The target is the chemotaxis protein CheX from Pirellulaceae.

Target sequence: MQVEYINPFIRSTLVTFDTMLGCTIKRDKLCMADQVSDKYEISGVIGLSGRAQGSVVVSLSREVAIQGAAAMLMMEPSEFDGLNEDVIDAVGEIANMVAGSAKAELEELNLSISLPNVVLGHPPDIRFPSQVKPIAVTFACPWGPMALKVGFTPVHAMI

Starting nanobody, numbered sequentially along the chain: QVKLEESGGGLVQAGRSLRLSCAASEHIFNIVTEGWFRQAPGKERESVAVILGDGDRKSYADSVKGRFTISRDNAKKTLYLQMNSLKPEDTAVYYCAARFSSPGSSSSWGQGTQVTVSS

Predicted structure:
């Protein structure tokens, strides 16, 4: 995946946190796909298909997930008992919005996004096509650690 | 700015039902969340029931599960709270509220409607 293709997902993540959660975040570090990290406790996974295929993974620390759910649902963080079903649903919506908004900037790829798959614990080890190296981005978030991992490649249709 | 207006509150005897309505005065926004909240005398405001707008996913406070039902009529742009088997501890001012997707995020709250449940 060319590095420029992650920019719509970075912008989408910034916009999603601002407009849905009222949270200003900033891009921090761009890196290659990282090892499993114990900083992240919940991830939203979206599949991409169309003229390209691959995946988007939004990985959140426990505090980011709970604070994000509280903001989204208009509740206090103390109303959540850990990563309960409401938090899981909120993380799924965050991932859905990140992928959906980025899809709108990539019209030439005619992308479809999957329903979000929410994974508790360490971020899933997602395999990408062998010629594509996933790109990871961390963000400075007032609520704690969070990251975005994206990998996809154009699909050449053969008749 | 969207104005939200509650109706349907009042005085009722325990065991009876009420239905609250919430009407938006103007525009349809990109709704992130909409729901009902309540504040009893001397207590902090609490969530009663919410809809996460995209998935039609609903969350209820434990104290109202099985008795209250939140619903939305998209054609009428109206949010409802059906309150069955009312108890004196349900006595509160009930507010409808919505959170919208916008720069810096935004929310709107109604002025509230009193629900009083007598023994």

All structures and binding changes described here are computed predictions, and none has been confirmed by measurement.

## Mutant 1: positions 54 and 105

The binder's aspartate 54 changes to glutamate and serine 105 to lysine. Asp54, in CDR2, has no stable target contact, while Ser105, in CDR3, skims target residues Asp18 to Gly22. The pair is predicted to be deleterious. Lys105 rests against target Gly22, but binder Arg99 loses its packing against target Ala71 and Met72, so the long lysine may disturb CDR3.

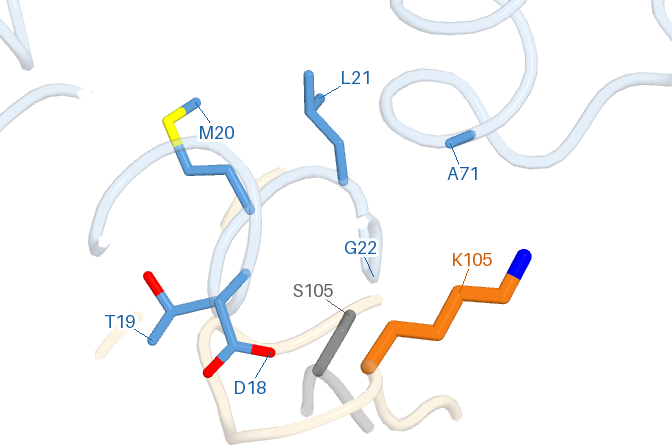
Serine 105 to lysine near target Asp18 to Gly22 and Ala71, with the old side chain gray, the new one orange and target residues blue. Only one of the repeated predictions is pictured each time, with dashes for its possible hydrogen bonds; some don't hold up in repeat predictions, and the text doesn't count them.

## Mutant 2: positions 57 and 100

In the starting design, arginine 57 becomes lysine and phenylalanine 100 becomes glutamate. Arg57 forms a salt bridge with target Glu93, and Phe100 grazes target Thr19. The predicted effect is neutral, and neither mutation is kept. Lys57 pairs with target Asp89 instead, plausibly trading one salt bridge for another, while Glu100 stays peripheral.

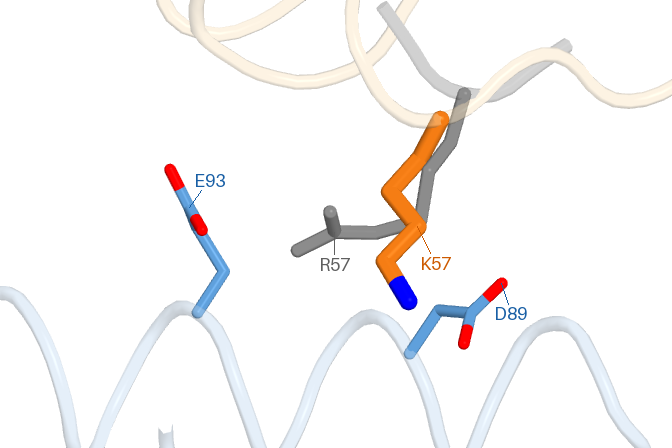
Arginine 57 to lysine, with target Asp89 and Glu93.

## Mutant 3: positions 98 and 103

Alanine 98 goes to leucine and proline 103 to serine. These CDR3 residues lie just within reach of the target, Ala98 near Met74 and Pro103 near Asp18 and Thr19. This mutant is a poorer predicted binder than the start. Its contacts are essentially unchanged and do not explain why.

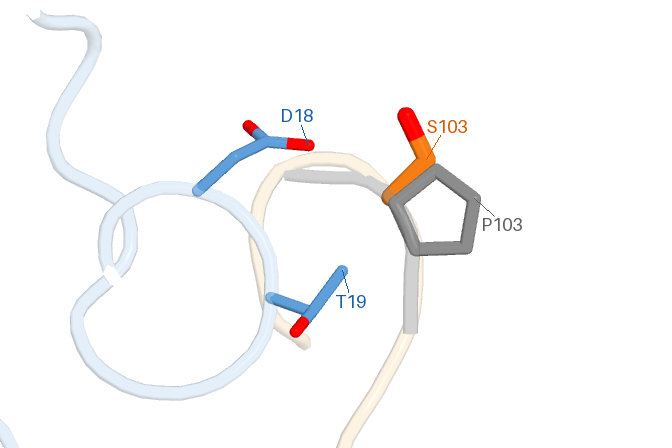
Proline 103 to serine, with target Asp18 and Thr19.

## Mutant 4: positions 33 and 59

The mutations are threonine 33 to leucine and serine 59 to asparagine. Thr33, in CDR1, hydrogen-bonds to the backbone of target Met72 and lies against Leu73; Ser59, in CDR2, hydrogen-bonds to target Asp86. The modelled interface deteriorates sharply. No reliable binding pose emerges, so any explanation is tentative, but leucine may be too bulky for position 33.

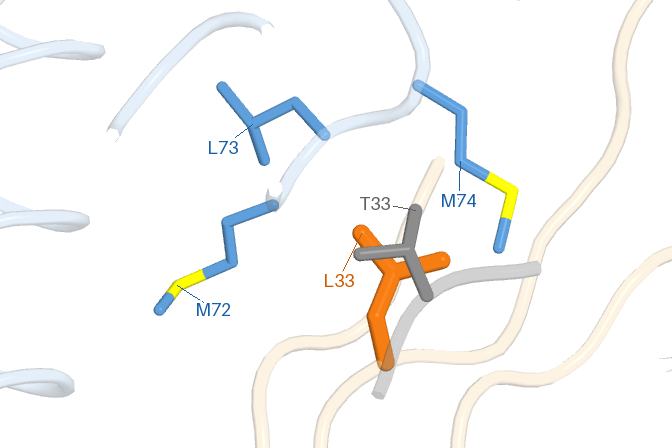
Threonine 33 to leucine, with target Met72, Leu73 and Met74.

## Mutant 5: positions 103 and 104

Proline 103 again becomes serine, now alongside glycine 104 to alanine. Pro103 brushes target Asp18 and Thr19, and the Gly104 backbone hydrogen-bonds to Asp18. The mutations are predicted to destabilize the complex severely. That bond disappears, as does the backbone bond between binder Ser102 and target Thr19. Glycine permits backbone angles that other residues resist, and this loop may need them.

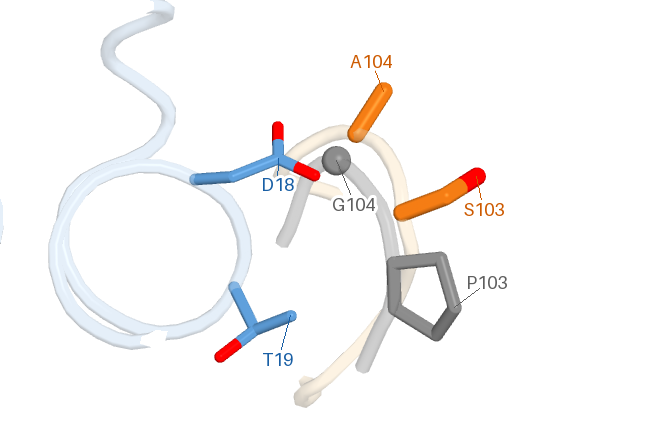
Proline 103 to serine and glycine 104 to alanine, with target Asp18 and Thr19.

## Mutant 6: positions 54 and 55

Still in the starting design, aspartate 54 changes to alanine and glycine 55 to leucine. Neither original residue holds a lasting target contact. The modelled interface improves, making this the best design so far. Leu55 lies against target Glu93 and Pro116, and its backbone hydrogen-bonds to Glu93, which Ala54 only grazes. Burying more surface and removing a negative charge near a glutamate could both contribute.

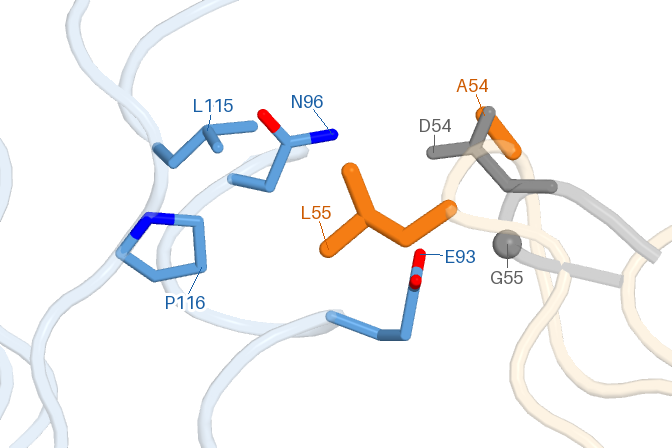
Glycine 55 to leucine and aspartate 54 to alanine, with target Glu93, Asn96, Leu115 and Pro116.

## Mutant 7: positions 99 and 105

On mutant 6, arginine 99 becomes methionine and serine 105 becomes histidine. Arg99 hydrogen-bonds to the target backbone at Met20, Leu21 and Ala71, and contacts Ala71, Met72 and Met74. Ser105 here shares a backbone bond with target Asp18. The predicted effect is negative. Met99 still meets the target's Met72 and Met74 but cannot replace arginine's hydrogen bonds, a likely cost. His105 exchanges its bond for packing against target Met20 to Gly22.

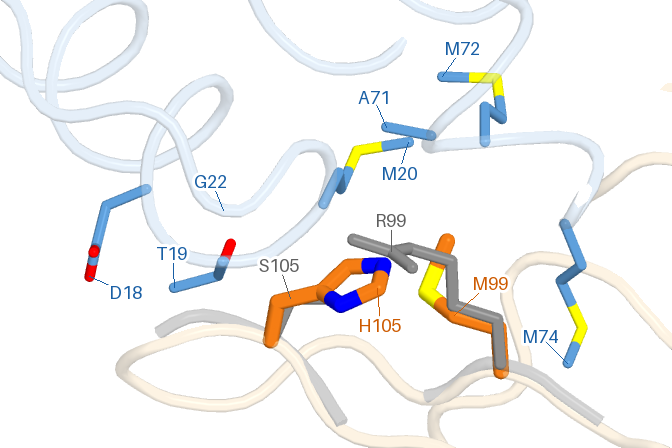
Arginine 99 to methionine and serine 105 to histidine, with target residues including Asp18, Met20, Ala71 and Met74.

## Mutant 8: positions 59 and 105

Also on mutant 6, serine 59 changes to arginine and serine 105 to glycine. Ser59 hydrogen-bonds to target Asp86, and Ser105 to the backbone of target Asp18. The pair is predicted to be beneficial and gives the best design so far. Arg59 forms a salt bridge with Asp86 and reaches target Met75, while Gly105 makes only light contact. Charge pairing is a plausible reason, though glycine may also relax CDR3.

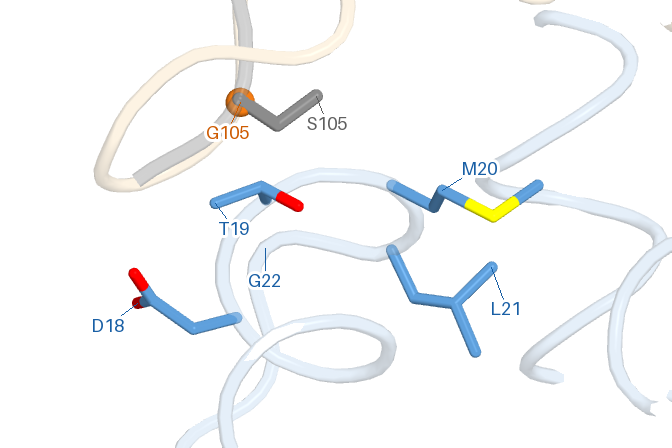
Serine 105 to glycine, with target Asp18 to Gly22.

## Mutant 9: positions 57 and 59

Mutant 8 receives arginine 57 to tyrosine and arginine 59 to histidine. In this design the arginines form salt bridges with target Asp89 and Asp86, respectively. The result is a poorer predicted binder. Tyr57 still touches Asp89 and His59 hydrogen-bonds to Asp86, but both salt bridges are gone. Largely uncharged rings probably complement this acidic helix less well.

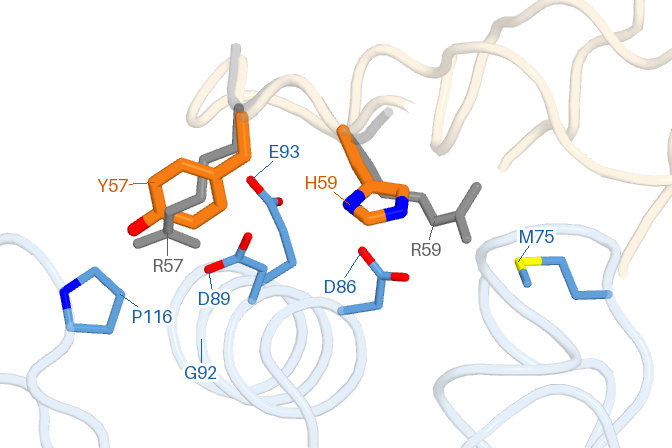
Arginine 57 to tyrosine and arginine 59 to histidine, with target residues including Asp86, Asp89 and Glu93.

## Mutant 10: positions 59 and 103

Arginine 59 to histidine now accompanies proline 103 to tyrosine. Arg59 contacts target Met75 and Asp86, and Pro103 skims target Asp18 and Thr19. Relative to mutant 8, the modelled interface deteriorates. His59 hydrogen-bonds to target Asp86 and Asp89, and Tyr103 settles against Asp18 and Thr19. These additions may not repay the loss of the salt bridge or of proline's rigidity.

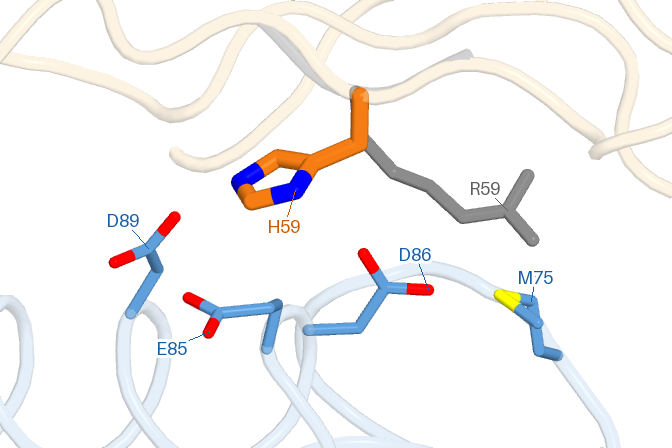
Arginine 59 to histidine, with target Met75, Glu85, Asp86 and Asp89.

## Mutant 11: positions 59 and 101

Arginine 59 goes to leucine and serine 101 to threonine. Arg59 pairs with target Asp86, while Ser101 hydrogen-bonds to target Thr19. The combination is predicted to be neutral, so mutant 8 stays. Leu59 contacts target Leu73 and Asp89, and Thr101 contacts target Thr19 and Met20. New packing may offset the lost polar interactions, suggesting that the salt bridge is replaceable.

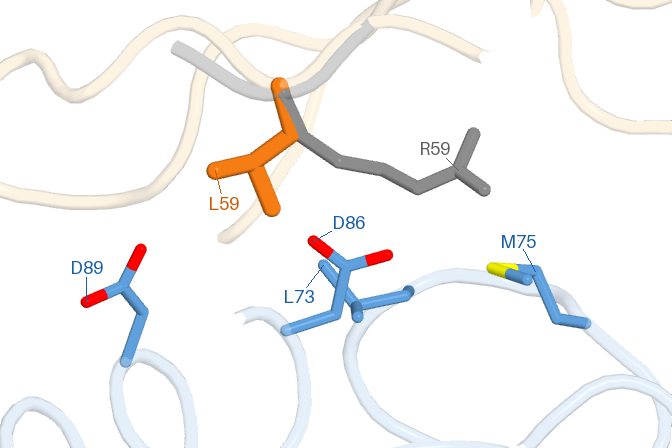
Arginine 59 to leucine, with target Leu73, Met75, Asp86 and Asp89.

## Mutant 12: positions 32 and 33

In CDR1, valine 32 and threonine 33 both change to glycine. Val32 touches target Met20; Thr33 bonds to the backbone of target Met72 and contacts Leu73 and Met74. Predicted binding is about the same, and the glycines are not adopted. They make little contact, but binder Val50 and Leu52 gain packing against target Leu73 and Ala90, respectively, perhaps compensating.

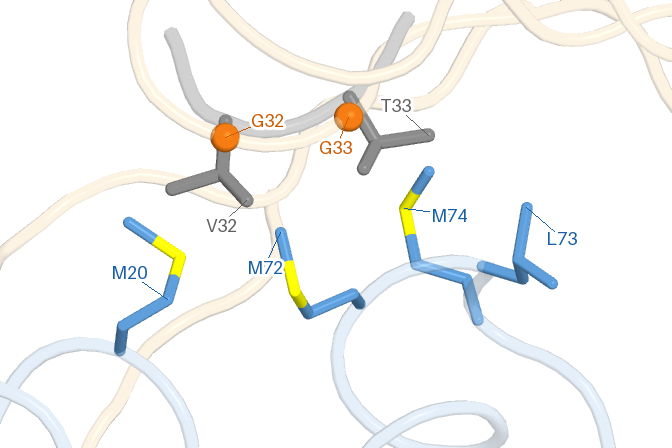
Threonine 33 and valine 32 to glycine, with target Met20 and Met72 to Met74.

## Mutant 13: positions 55 and 98

Leucine 55 becomes phenylalanine and alanine 98 becomes valine. Leu55 rests against target Glu93, Asn96 and Pro116, while Ala98 grazes target Met74. The predicted effect is neutral, leaving mutant 8 in place. Phe55 covers target Asn96, Leu115 and Pro116, and Val98 remains marginal. This patch seems to accept either large hydrophobic side chain.

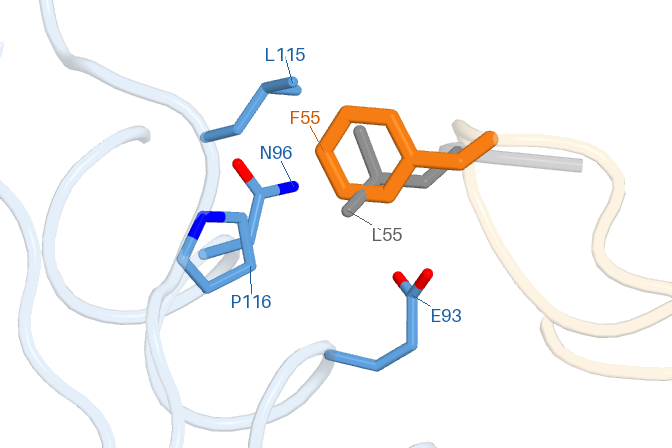
Leucine 55 to phenylalanine, with target Glu93, Asn96, Leu115 and Pro116.

## Mutant 14: positions 55 and 99

The mutations are leucine 55 to valine and arginine 99 to isoleucine. Leu55 covers target Glu93, Asn96 and Pro116, and Arg99 bonds to the target backbone at Met20 and Ala71. Together they are predicted to be strongly deleterious. Val55 hardly reaches the target, and Ile99 keeps contact with target Met72 and Met74 but makes no hydrogen bonds. Both replacements are shorter, and two anchors probably weaken at once.

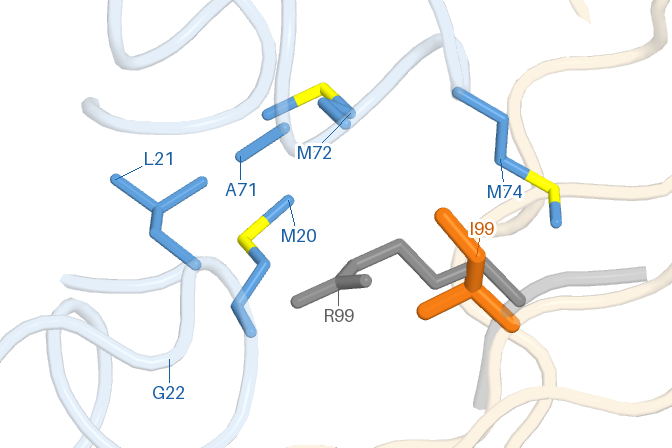
Arginine 99 to isoleucine, with target Met20 to Gly22, Ala71, Met72 and Met74.

## Mutant 15: positions 97 and 104

Alanine 97 changes to proline and glycine 104 to arginine. Ala97 contacts target Met74, and the Gly104 backbone bonds to target Asp18. The predicted effect is strongly negative. Pro97 still touches Met74, and Arg104 gains a salt bridge with Asp18 and hydrogen bonds to target Gly22 and Thr24. However, binder Ser101 and Ser102 lose their bonds to target Thr19. As in mutant 5, replacing Gly104 may distort the loop, although proline could share the blame.

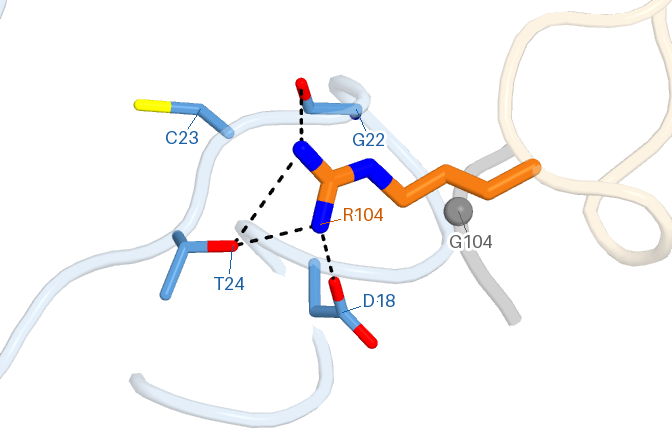
Glycine 104 to arginine, with target Asp18 and Gly22 to Thr24.

## Mutant 16: positions 53 and 55

Glycine 53 goes to serine and leucine 55 to methionine. Gly53 brushes target Glu93, and Leu55 contacts target Glu93, Asn96 and Pro116. The pair is predicted to destabilize the complex relative to mutant 8. Ser53 has no lasting contact; Met55 keeps Glu93 and Pro116, with a backbone bond to the former, but misses Asn96. Flexible methionine may fit less snugly, though the contacts give no clear answer.

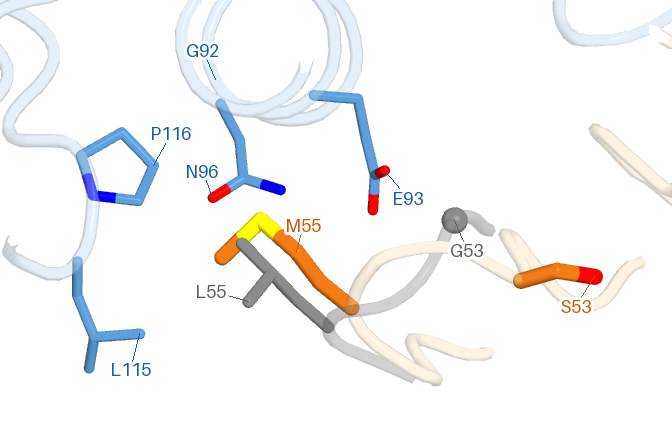
Leucine 55 to methionine and glycine 53 to serine, with target residues including Glu93, Asn96 and Pro116.

## Mutant 17: positions 53 and 101

Glycine 53 becomes isoleucine and serine 101 becomes phenylalanine. Gly53 skims target Glu93, and Ser101 hydrogen-bonds to target Thr19. This is a better predicted binder than mutant 8 and becomes the best design so far. Phe101 gives up the hydrogen bond and lies against target Thr19, Met20 and Met97, whereas Ile53 remains peripheral. Aromatic rings associate well with methionine, making Phe101 the likelier contributor, though it is not tested alone.

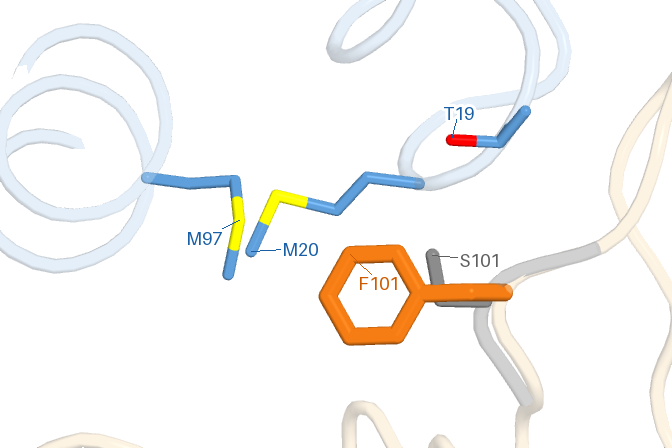
Serine 101 to phenylalanine, with target Thr19, Met20 and Met97.

## Mutant 18: positions 59 and 101

On mutant 17, arginine 59 reverts to serine and phenylalanine 101 changes to leucine. Arg59 pairs with target Asp86, and Phe101 spans target Thr19, Met20 and Met97. The modelled interface deteriorates. Ser59 offers a hydrogen bond in place of the salt bridge, and Leu101 no longer reaches Met97. Either loss could matter.

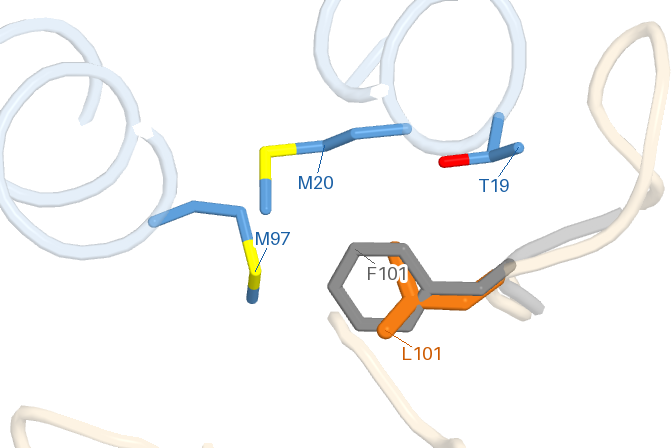
Phenylalanine 101 to leucine, with target Thr19, Met20 and Met97.

## What the predictions favor

Mutant 17 is the best overall, a far better predicted binder than the start, with a confidently modelled interface. It carries Ile53, Ala54, Leu55, Arg59, Phe101 and Gly105.

Final sequence: QVKLEESGGGLVQAGRSLRLSCAASEHIFNIVTEGWFRQAPGKERESVAVILIALDRKRYADSVKGRFTISRDNAKKTLYLQMNSLKPEDTAVYYCAARFFSPGGSSSWGQGTQVTVSS

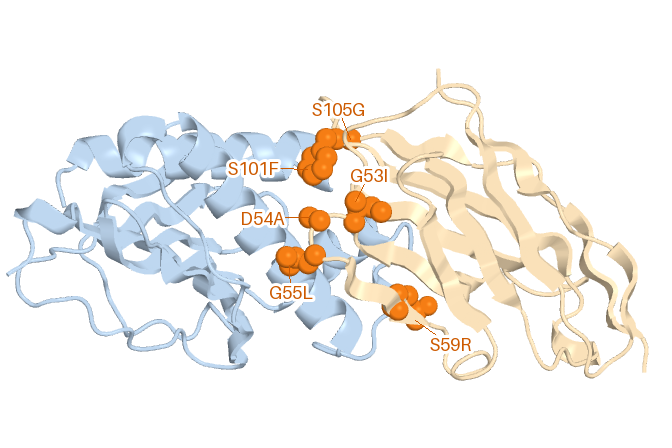
The final complex, with the target pale blue, the binder pale orange and side chains that differ from the start as orange spheres.

The predictions favor a binder that covers the target's exposed methionines while hydrogen-bonding to the nearby backbone. Binder Arg99 does both, bonding to target Met20, Leu21 and Ala71 and lying against Met72 and Met74. An aromatic ring at binder position 101 suits target Met20 and Met97, while the binder's Phe37, Ala97 and Ser47 meet target Met74 and Met75.

In CDR2, leucine or phenylalanine at position 55 suits the patch around target Asn96 and Pro116. Positive side chains at binder positions 57 and 59 complement target Asp89 and Asp86, although leucine at 59 is tolerated alongside Thr101.

The models favor keeping binder Pro103 and Gly104 and a small residue at 105, probably preserving the backbone bonds to target Asp18 and Thr19. They argue against hydrophobic replacements for Arg99, histidine at 59 and, more tentatively, bulk at 33 or valine at 55. Because every mutant carries two mutations, these preferences for individual positions remain inferences.